Nanobody mutants against a GIY-YIG nuclease family protein

Target, a GIY-YIG nuclease family protein from Fusobacteriota: MYFVYMLGCGDGSVYTGITNDVEKRMEAHRRGEGAKYTRGRGPFELFSLWETKTKSQACRVEYFIKKHTKKKKVLFYTDREYLARLIYEEKGIEIKKLS

Starting nanobody and first reference, numbered sequentially along its chain: QGQLVESGGGLVQPGGSLRLSCADAGDTSNTLYTAWYRQAPGKERELVARIFVNGSIKYADFVKGRFTISRDNAKSTLYLQMNSLKPEDTAMYYCARLSRILTPSGGLYWGQGTRVTVSA

Computed backbone of the complex, before any changes:
Amino acid sequence: MYFVYMLGCGDGSVYTGITNDVEKRMEAHRRGEGAKYTRGRGPFELFSLWETKTKSQACRVEYFIKKHTKKKKVLFYTDREYLARLIYEEKGIEIKKLS
Amino acid sequence: QGQLVESGGGLVQPGGSLRLSCADAGDTSNTLYTAWYRQAPGKERELVARIFVNGSIKYADFVKGRFTISRDNAKSTLYLQMNSLKPEDTAMYYCARLSRILTPSGGLYWGQGTRVTVSA
């Protein structure tokens, strides 16, 4: 089981990441140790969380999200179904939005 | 907010049951999920069960249908019904809440724990 998440940073940017342990990853982000990109950009808000069956699928979803415009990324985390529908239609990947 | 309080632990024989409760007096408006963890002496803390804000539930593999997590939103209380208890379930049990808002001082909140001992 793997997770894909979108994290809002204090400077208004949005970070996309993956993890198999949400608690440890969020704690690392909170301490400023979560990623090089997010260092010094706290506080953070977890905008969305999706689950995938495998790490490979999570990596593919992360890559898919990162290639889209900021406007499209806003739809990914604000709409309940948008990313799940789009990535299934374009890549055949099944994901479940958990928040 | 250190306002999570677990209760319901105790000593029980193998095959017995316990129901754990976690009262959450904190601000729960930004909750992503709530969960039960356990830590046996000399071992790492491990997830037991997690319930997301959308109602999705995930159990650790070792649960194998023996435990049930549930939530009463009106009472801000999380439960863990534990059946068919085994000696290897002996541990300190903690409830946790993950907020979607992460600050240097907050975001992941823990209770003090309640002890469960399964012994003949």

All structures and binding effects described here are computed predictions, not measurements.

1. Does S105D weaken or strengthen the nanobody's grip on the target? Neither, the predicted grip is essentially unchanged. Ser105 in CDR3 only grazes target Arg30, and aspartate does the same, forming no salt bridge despite its opposite charge. The reference stays as it is.

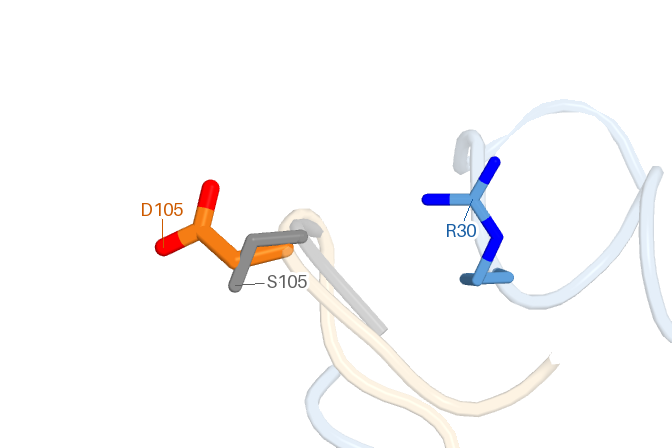
S105D, with the old side chain in gray, the new one in orange and target Arg30 in blue. Dashes in these pictures mark polar contacts in a single prediction; some don't hold up in repeat predictions, and the text doesn't count them.

2. Does T103D confer improved recognition of the target? No, predicted recognition worsens. Thr103 in CDR3 lightly brushes target Arg30 and Pro43, while the aspartate mutant cannot be placed reliably on the target. Such faint contacts do not explain the loss. Threonine stays.

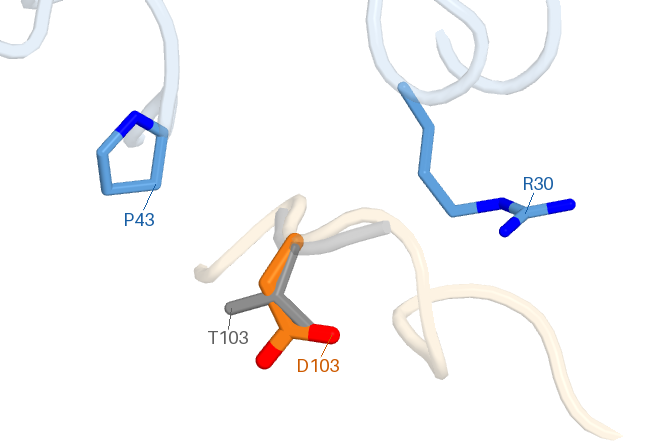
T103D beside target Arg30 and Pro43.

3. Is the N30R mutant worse at binding than the reference? No, it is predicted to be equivalent. The binder's Asn30, in CDR1, has no lasting contact with the target, whereas arginine forms a salt bridge with target Glu45. The cost of desolvating the charges may cancel their attraction, and the mutation is not kept.

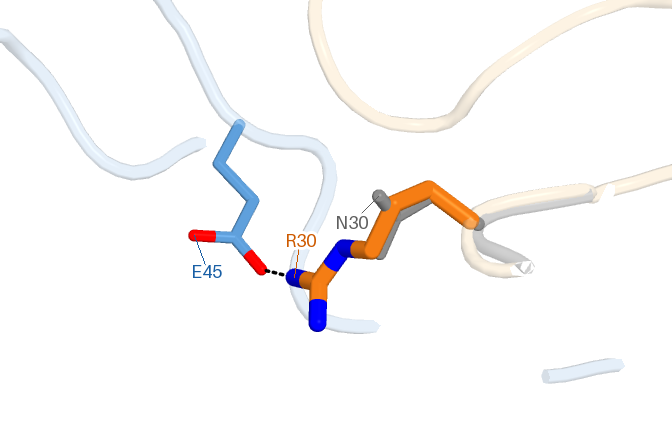
N30R with target Glu45.

4. Do F52W, P104D and G106W together weaken or strengthen the grip? They are predicted to weaken it greatly. In the reference, Phe52 in CDR2 rests against target Leu49 and Leu98, the backbone of Pro104 hydrogen-bonds to target Arg30, and Gly106 skims that arginine. The mutant has no dependable binding arrangement and is dropped. The bulky tryptophans may crowd the interface, but no single mutation can be blamed.

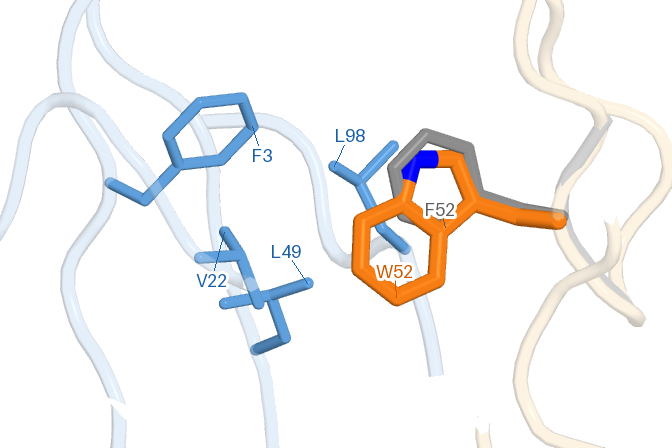
F52W laid onto the reference pose, with target Phe3, Val22, Leu49 and Leu98.

5. Do R50K, K58E and R100Q improve recognition? No, modelled recognition worsens. In CDR2, Arg50 forms a salt bridge with target Glu23, while Lys58 forms one with target Glu51, touches target Met1 and lies near the like charge of target Lys96. Arg100 in CDR3 hydrogen-bonds to the backbone of target Leu46. Disturbed charge pairing is a plausible cause, but the mutant's pose is uncertain and the effects cannot be separated. None is kept.

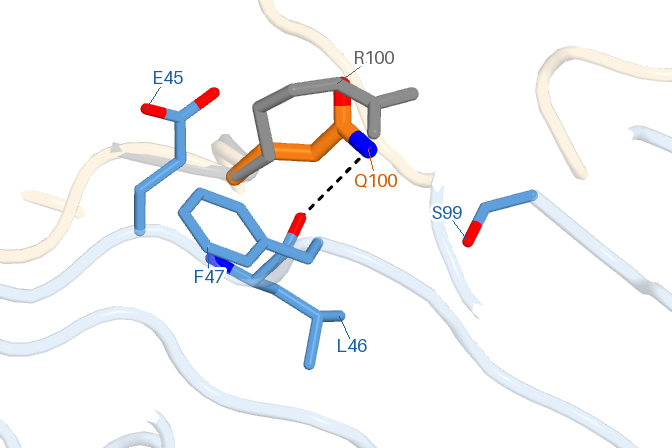
R100Q with target Glu45, Leu46, Phe47 and Ser99.

6. Is the T103W mutant worse at binding than the reference? Yes, it is predicted to be worse. A large aromatic side chain replaces the small threonine near target Arg30 and Pro43, and no trustworthy pose emerges. The rigid rings may be hard to accommodate there, so Thr103 remains.

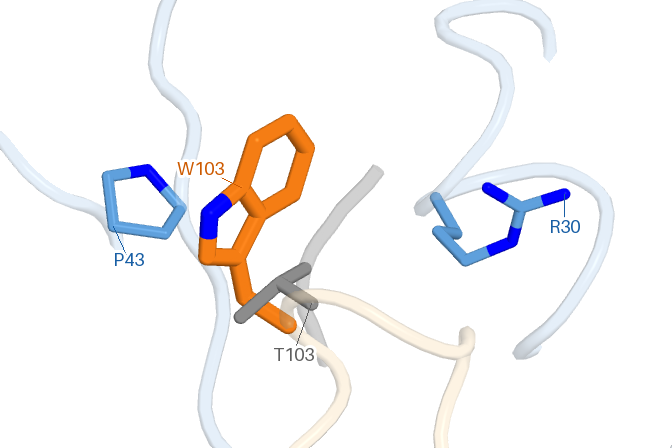
T103W beside target Arg30 and Pro43.

7. Does L32V weaken or strengthen the grip? It greatly strengthens the predicted grip. At this CDR1 position, both leucine and valine lie against target Leu46. Elsewhere, the binder's Val53 now touches target Ser99 and its Arg100 hydrogen-bonds to that serine, while its Tyr33 and Tyr37 lose their hydrogen bonds to target Glu23. The shorter side chain may let the nanobody settle into a better position. This mutant becomes the reference.

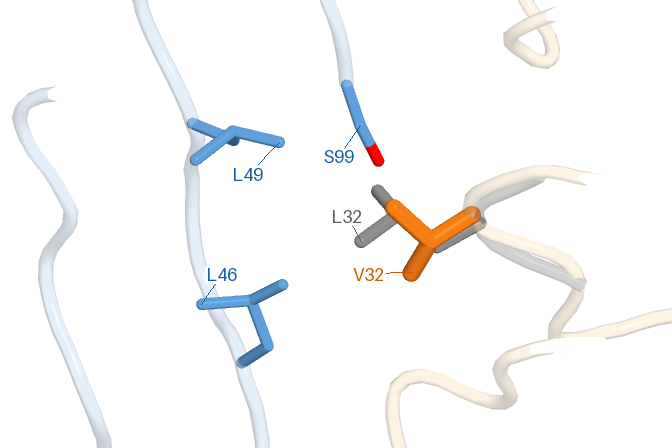
L32V with target Leu46, Leu49 and Ser99.

8. Does R100K confer improved recognition? No; predicted recognition is unaffected. Lysine keeps the packing against target Glu45 and Leu46 and the backbone-to-backbone hydrogen bond with Leu46. It gains a salt bridge to Glu45 but gives up arginine's additional hydrogen bonds to target Leu46 and Ser99, apparently an even trade. Arg100 stays.

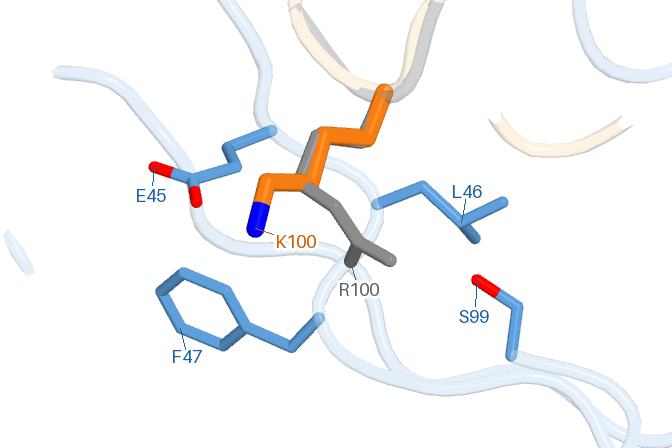
R100K with target Glu45, Leu46, Phe47 and Ser99.

9. Is the L102E mutant worse at binding than the reference? Yes, it is predicted to be far worse. Leu102 in CDR3 nestles among target Met26, Arg30 and Phe44, and its backbone pairs with that of Phe44. With glutamate, the complex cannot be modelled confidently. Burying a charge in this largely nonpolar spot is probably costly, and leucine is retained.

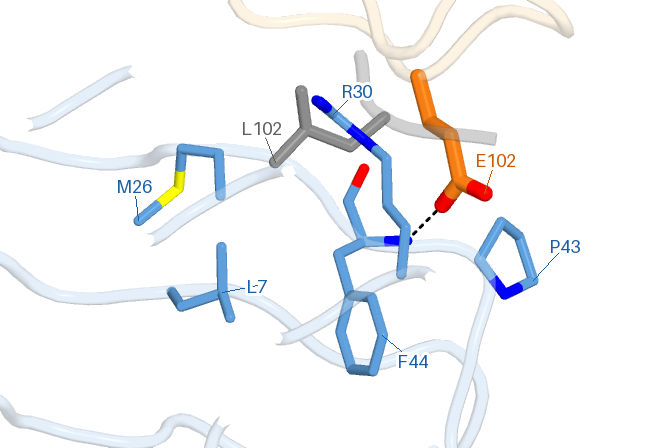
L102E among target Leu7, Met26, Arg30, Pro43 and Phe44.

10. Does T103R loosen or tighten the grip? Neither, the computed grip is about the same. Like threonine, arginine makes only glancing contact with target Arg30 and Pro43. Size alone therefore seems not to explain the tryptophan result; a flexible chain may simply bend toward solvent. The reference is unchanged.

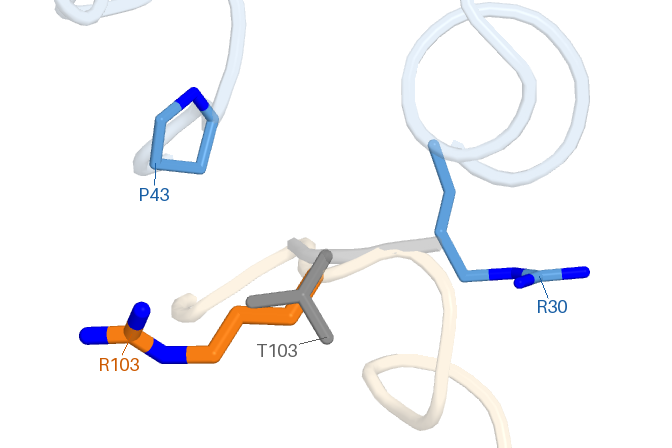
T103R beside target Arg30 and Pro43.

11. Does V32I improve recognition? No, predicted recognition worsens. Isoleucine keeps valine's contact with target Leu46 and also reaches target Ser99, and the binder's Tyr37 regains its hydrogen bond to target Glu23. These added contacts do not explain the decline. Since leucine and isoleucine both trail valine, the site seems to prefer the smaller side chain, and Val32 stays.

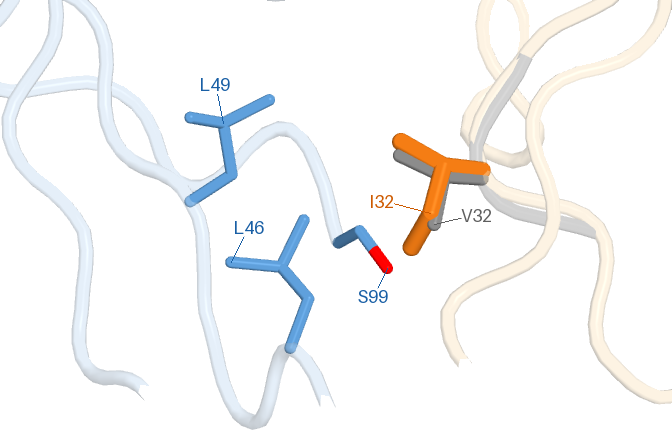
V32I with target Leu46, Leu49 and Ser99.

12. Is the mutant combining F52V, R100Q and P104Q worse at binding than the reference? Yes, it is predicted to be much worse. Valine removes the ring that lies against target Leu49 and Leu98, while glutamines replace the residues bonded to target Leu46 and Arg30. No reliable pose is found, and this mutant alone cannot show which change is responsible. It is set aside.

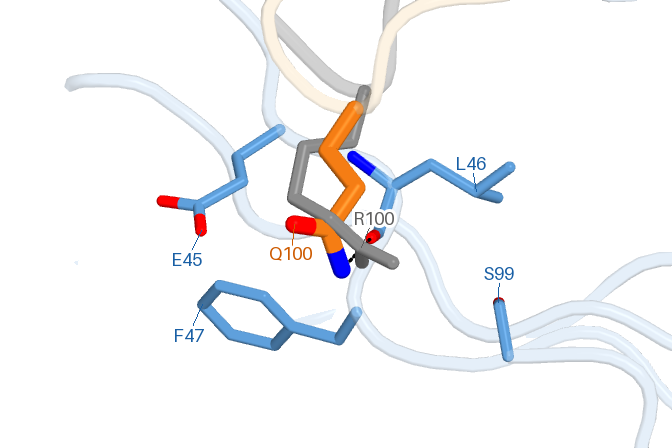
R100Q near target Glu45, Leu46, Phe47 and Ser99.

13. Does P104Q alone weaken or strengthen the grip? Neither, the predicted grip holds steady. The hydrogen bond to target Arg30 comes from the binder's backbone, so glutamine supplies it just as proline does. This suggests that the preceding loss involves F52V, R100Q or the combination of changes. Pro104 is kept.

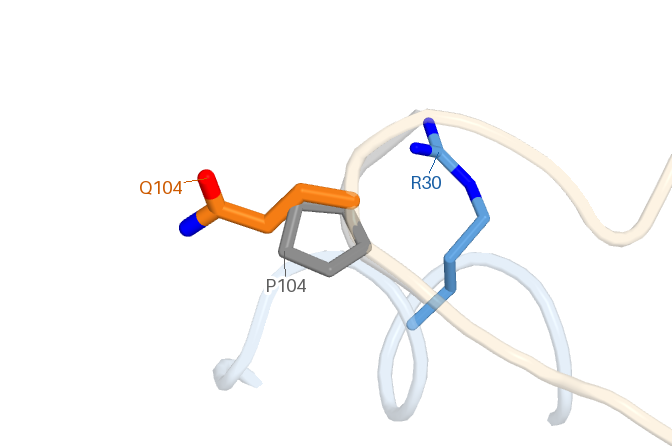
P104Q with target Arg30.

14. Does L102Q confer improved recognition? No, modelled recognition worsens sharply. Glutamine preserves leucine's contacts and adds a hydrogen bond to target Arg30, and the binder's Tyr33 and Tyr37 bond to target Glu23 again. However, its Leu98 loses touch with target Met26, and its Pro104 no longer bonds to Arg30. A polar group seems to suit this spot poorly even without a charge, so Leu102 stays.

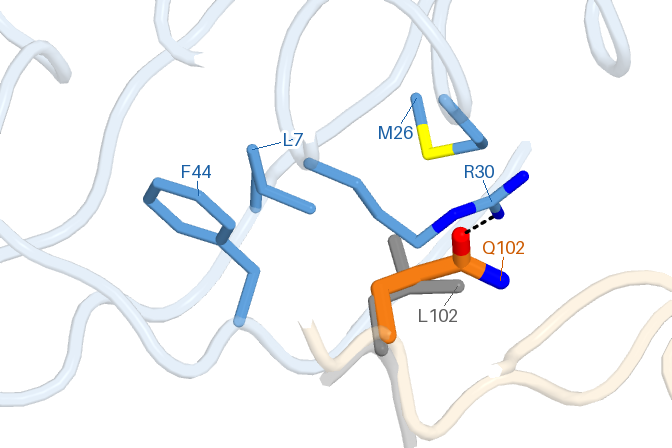
L102Q among target Leu7, Met26, Arg30 and Phe44.

15. Is the L102M mutant worse at binding than the reference? Yes, it is expected to be worse. Methionine keeps leucine's contacts and extends to target Glu45 and Leu46. It costs less than glutamate or glutamine, consistent with a hydrophobic site, but leucine's branched, less flexible shape probably fits better. The mutation is dropped.

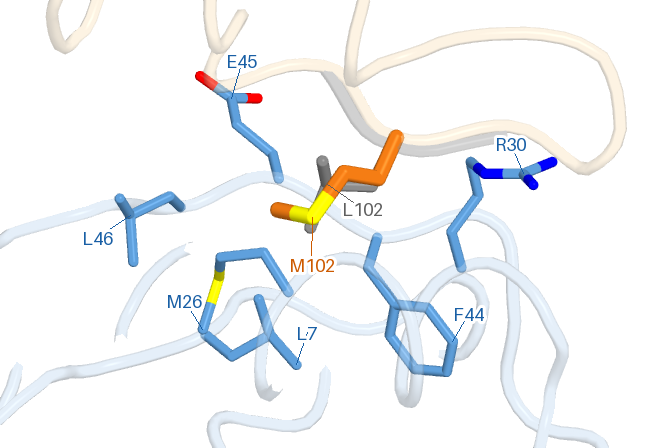
L102M among target Leu7, Met26, Arg30, Phe44, Glu45 and Leu46.

16. Does I101R weaken or strengthen the grip? Neither, the modelled grip is essentially unchanged. Ile101 in CDR3 leans on target Glu45, whereas arginine merely brushes target Phe44. The isoleucine contact appears dispensable, but with nothing gained the reference stands.

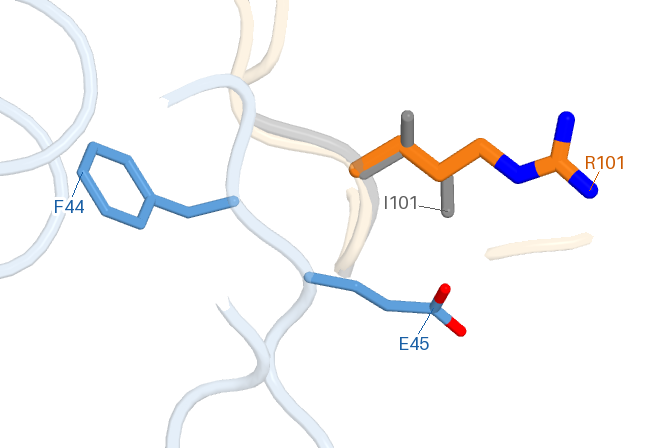
I101R with target Phe44 and Glu45.

17. Do Y33L, F52Y and G106A together improve recognition? Yes, predicted recognition improves. In CDR1, Leu33 touches target Glu23, whereas Tyr33 touches target Val22. Tyr52 keeps the ring contacts with target Leu49 and Leu98 and adds target Phe3, while Ala106, like glycine, hardly meets target Arg30. Target Glu23 regains a hydrogen bond from framework Tyr37 and a salt bridge from Arg50, and the binder's Thr103 settles against target Pro43. No mutation can be credited alone, and all three enter the new reference.

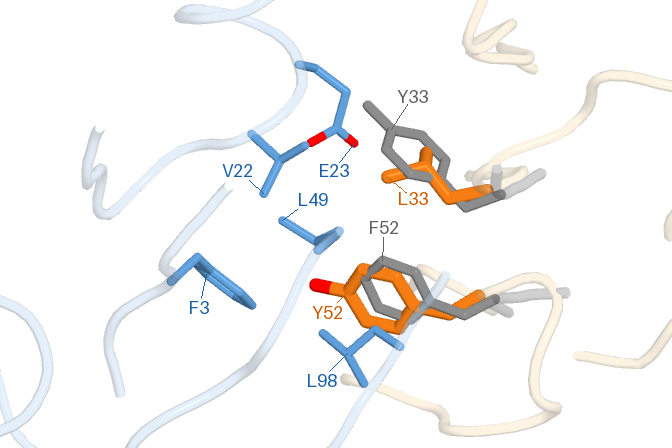
F52Y and Y33L with target Phe3, Val22, Glu23, Leu49 and Leu98.

18. Is the K58N mutant worse at binding than the reference? No, it is predicted to be better. In this reference, Lys58 in CDR2 no longer holds a stable contact with the target. Asparagine rests against target Met1, and the binder's Tyr37 adds packing against target Glu23. A short, neutral side chain may fit here more easily than an unpaired lysine. The mutation is kept.

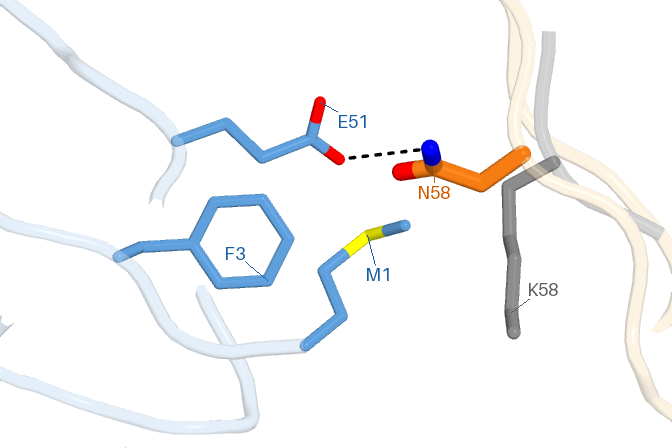
K58N with target Met1, Phe3 and Glu51.

The best design overall carries L32V, Y33L, F52Y, K58N and G106A, and is predicted to bind far better than the start, with a confidently modelled interface: QGQLVESGGGLVQPGGSLRLSCADAGDTSNTVLTAWYRQAPGKERELVARIYVNGSINYADFVKGRFTISRDNAKSTLYLQMNSLKPEDTAMYYCARLSRILTPSAGLYWGQGTRVTVSA

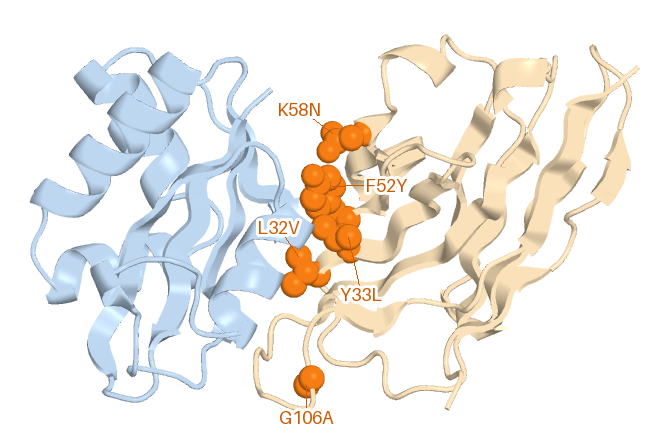
The final complex, with the target in pale blue, the binder in pale orange and the side chains that differ from the start as orange spheres.

For this target, the predictions favor a CDR3 whose backbone pairs with target Phe44 and Leu46, with leucine at binder position 102 tucked against target Met26, Arg30 and Phe44. They also favor a compact valine at position 32, beside target Leu46, and asparagine over an unpaired lysine at 58. The best models keep an aromatic ring at 52 against target Leu49 and Leu98, and engage target Glu23 through Tyr37 and Arg50, although no single mutation tests these roles.

The predictions argue against polar or acidic residues at binder position 102, and less strongly against methionine there. They also disfavor leucine or isoleucine at 32 and aspartate or tryptophan at 103. Binder positions 30, 100, 101, 104 and 105 tolerate the single mutations tried, without benefit. In these models, a well-fitting hydrophobic side chain appears to matter more than an extra salt bridge or hydrogen bond.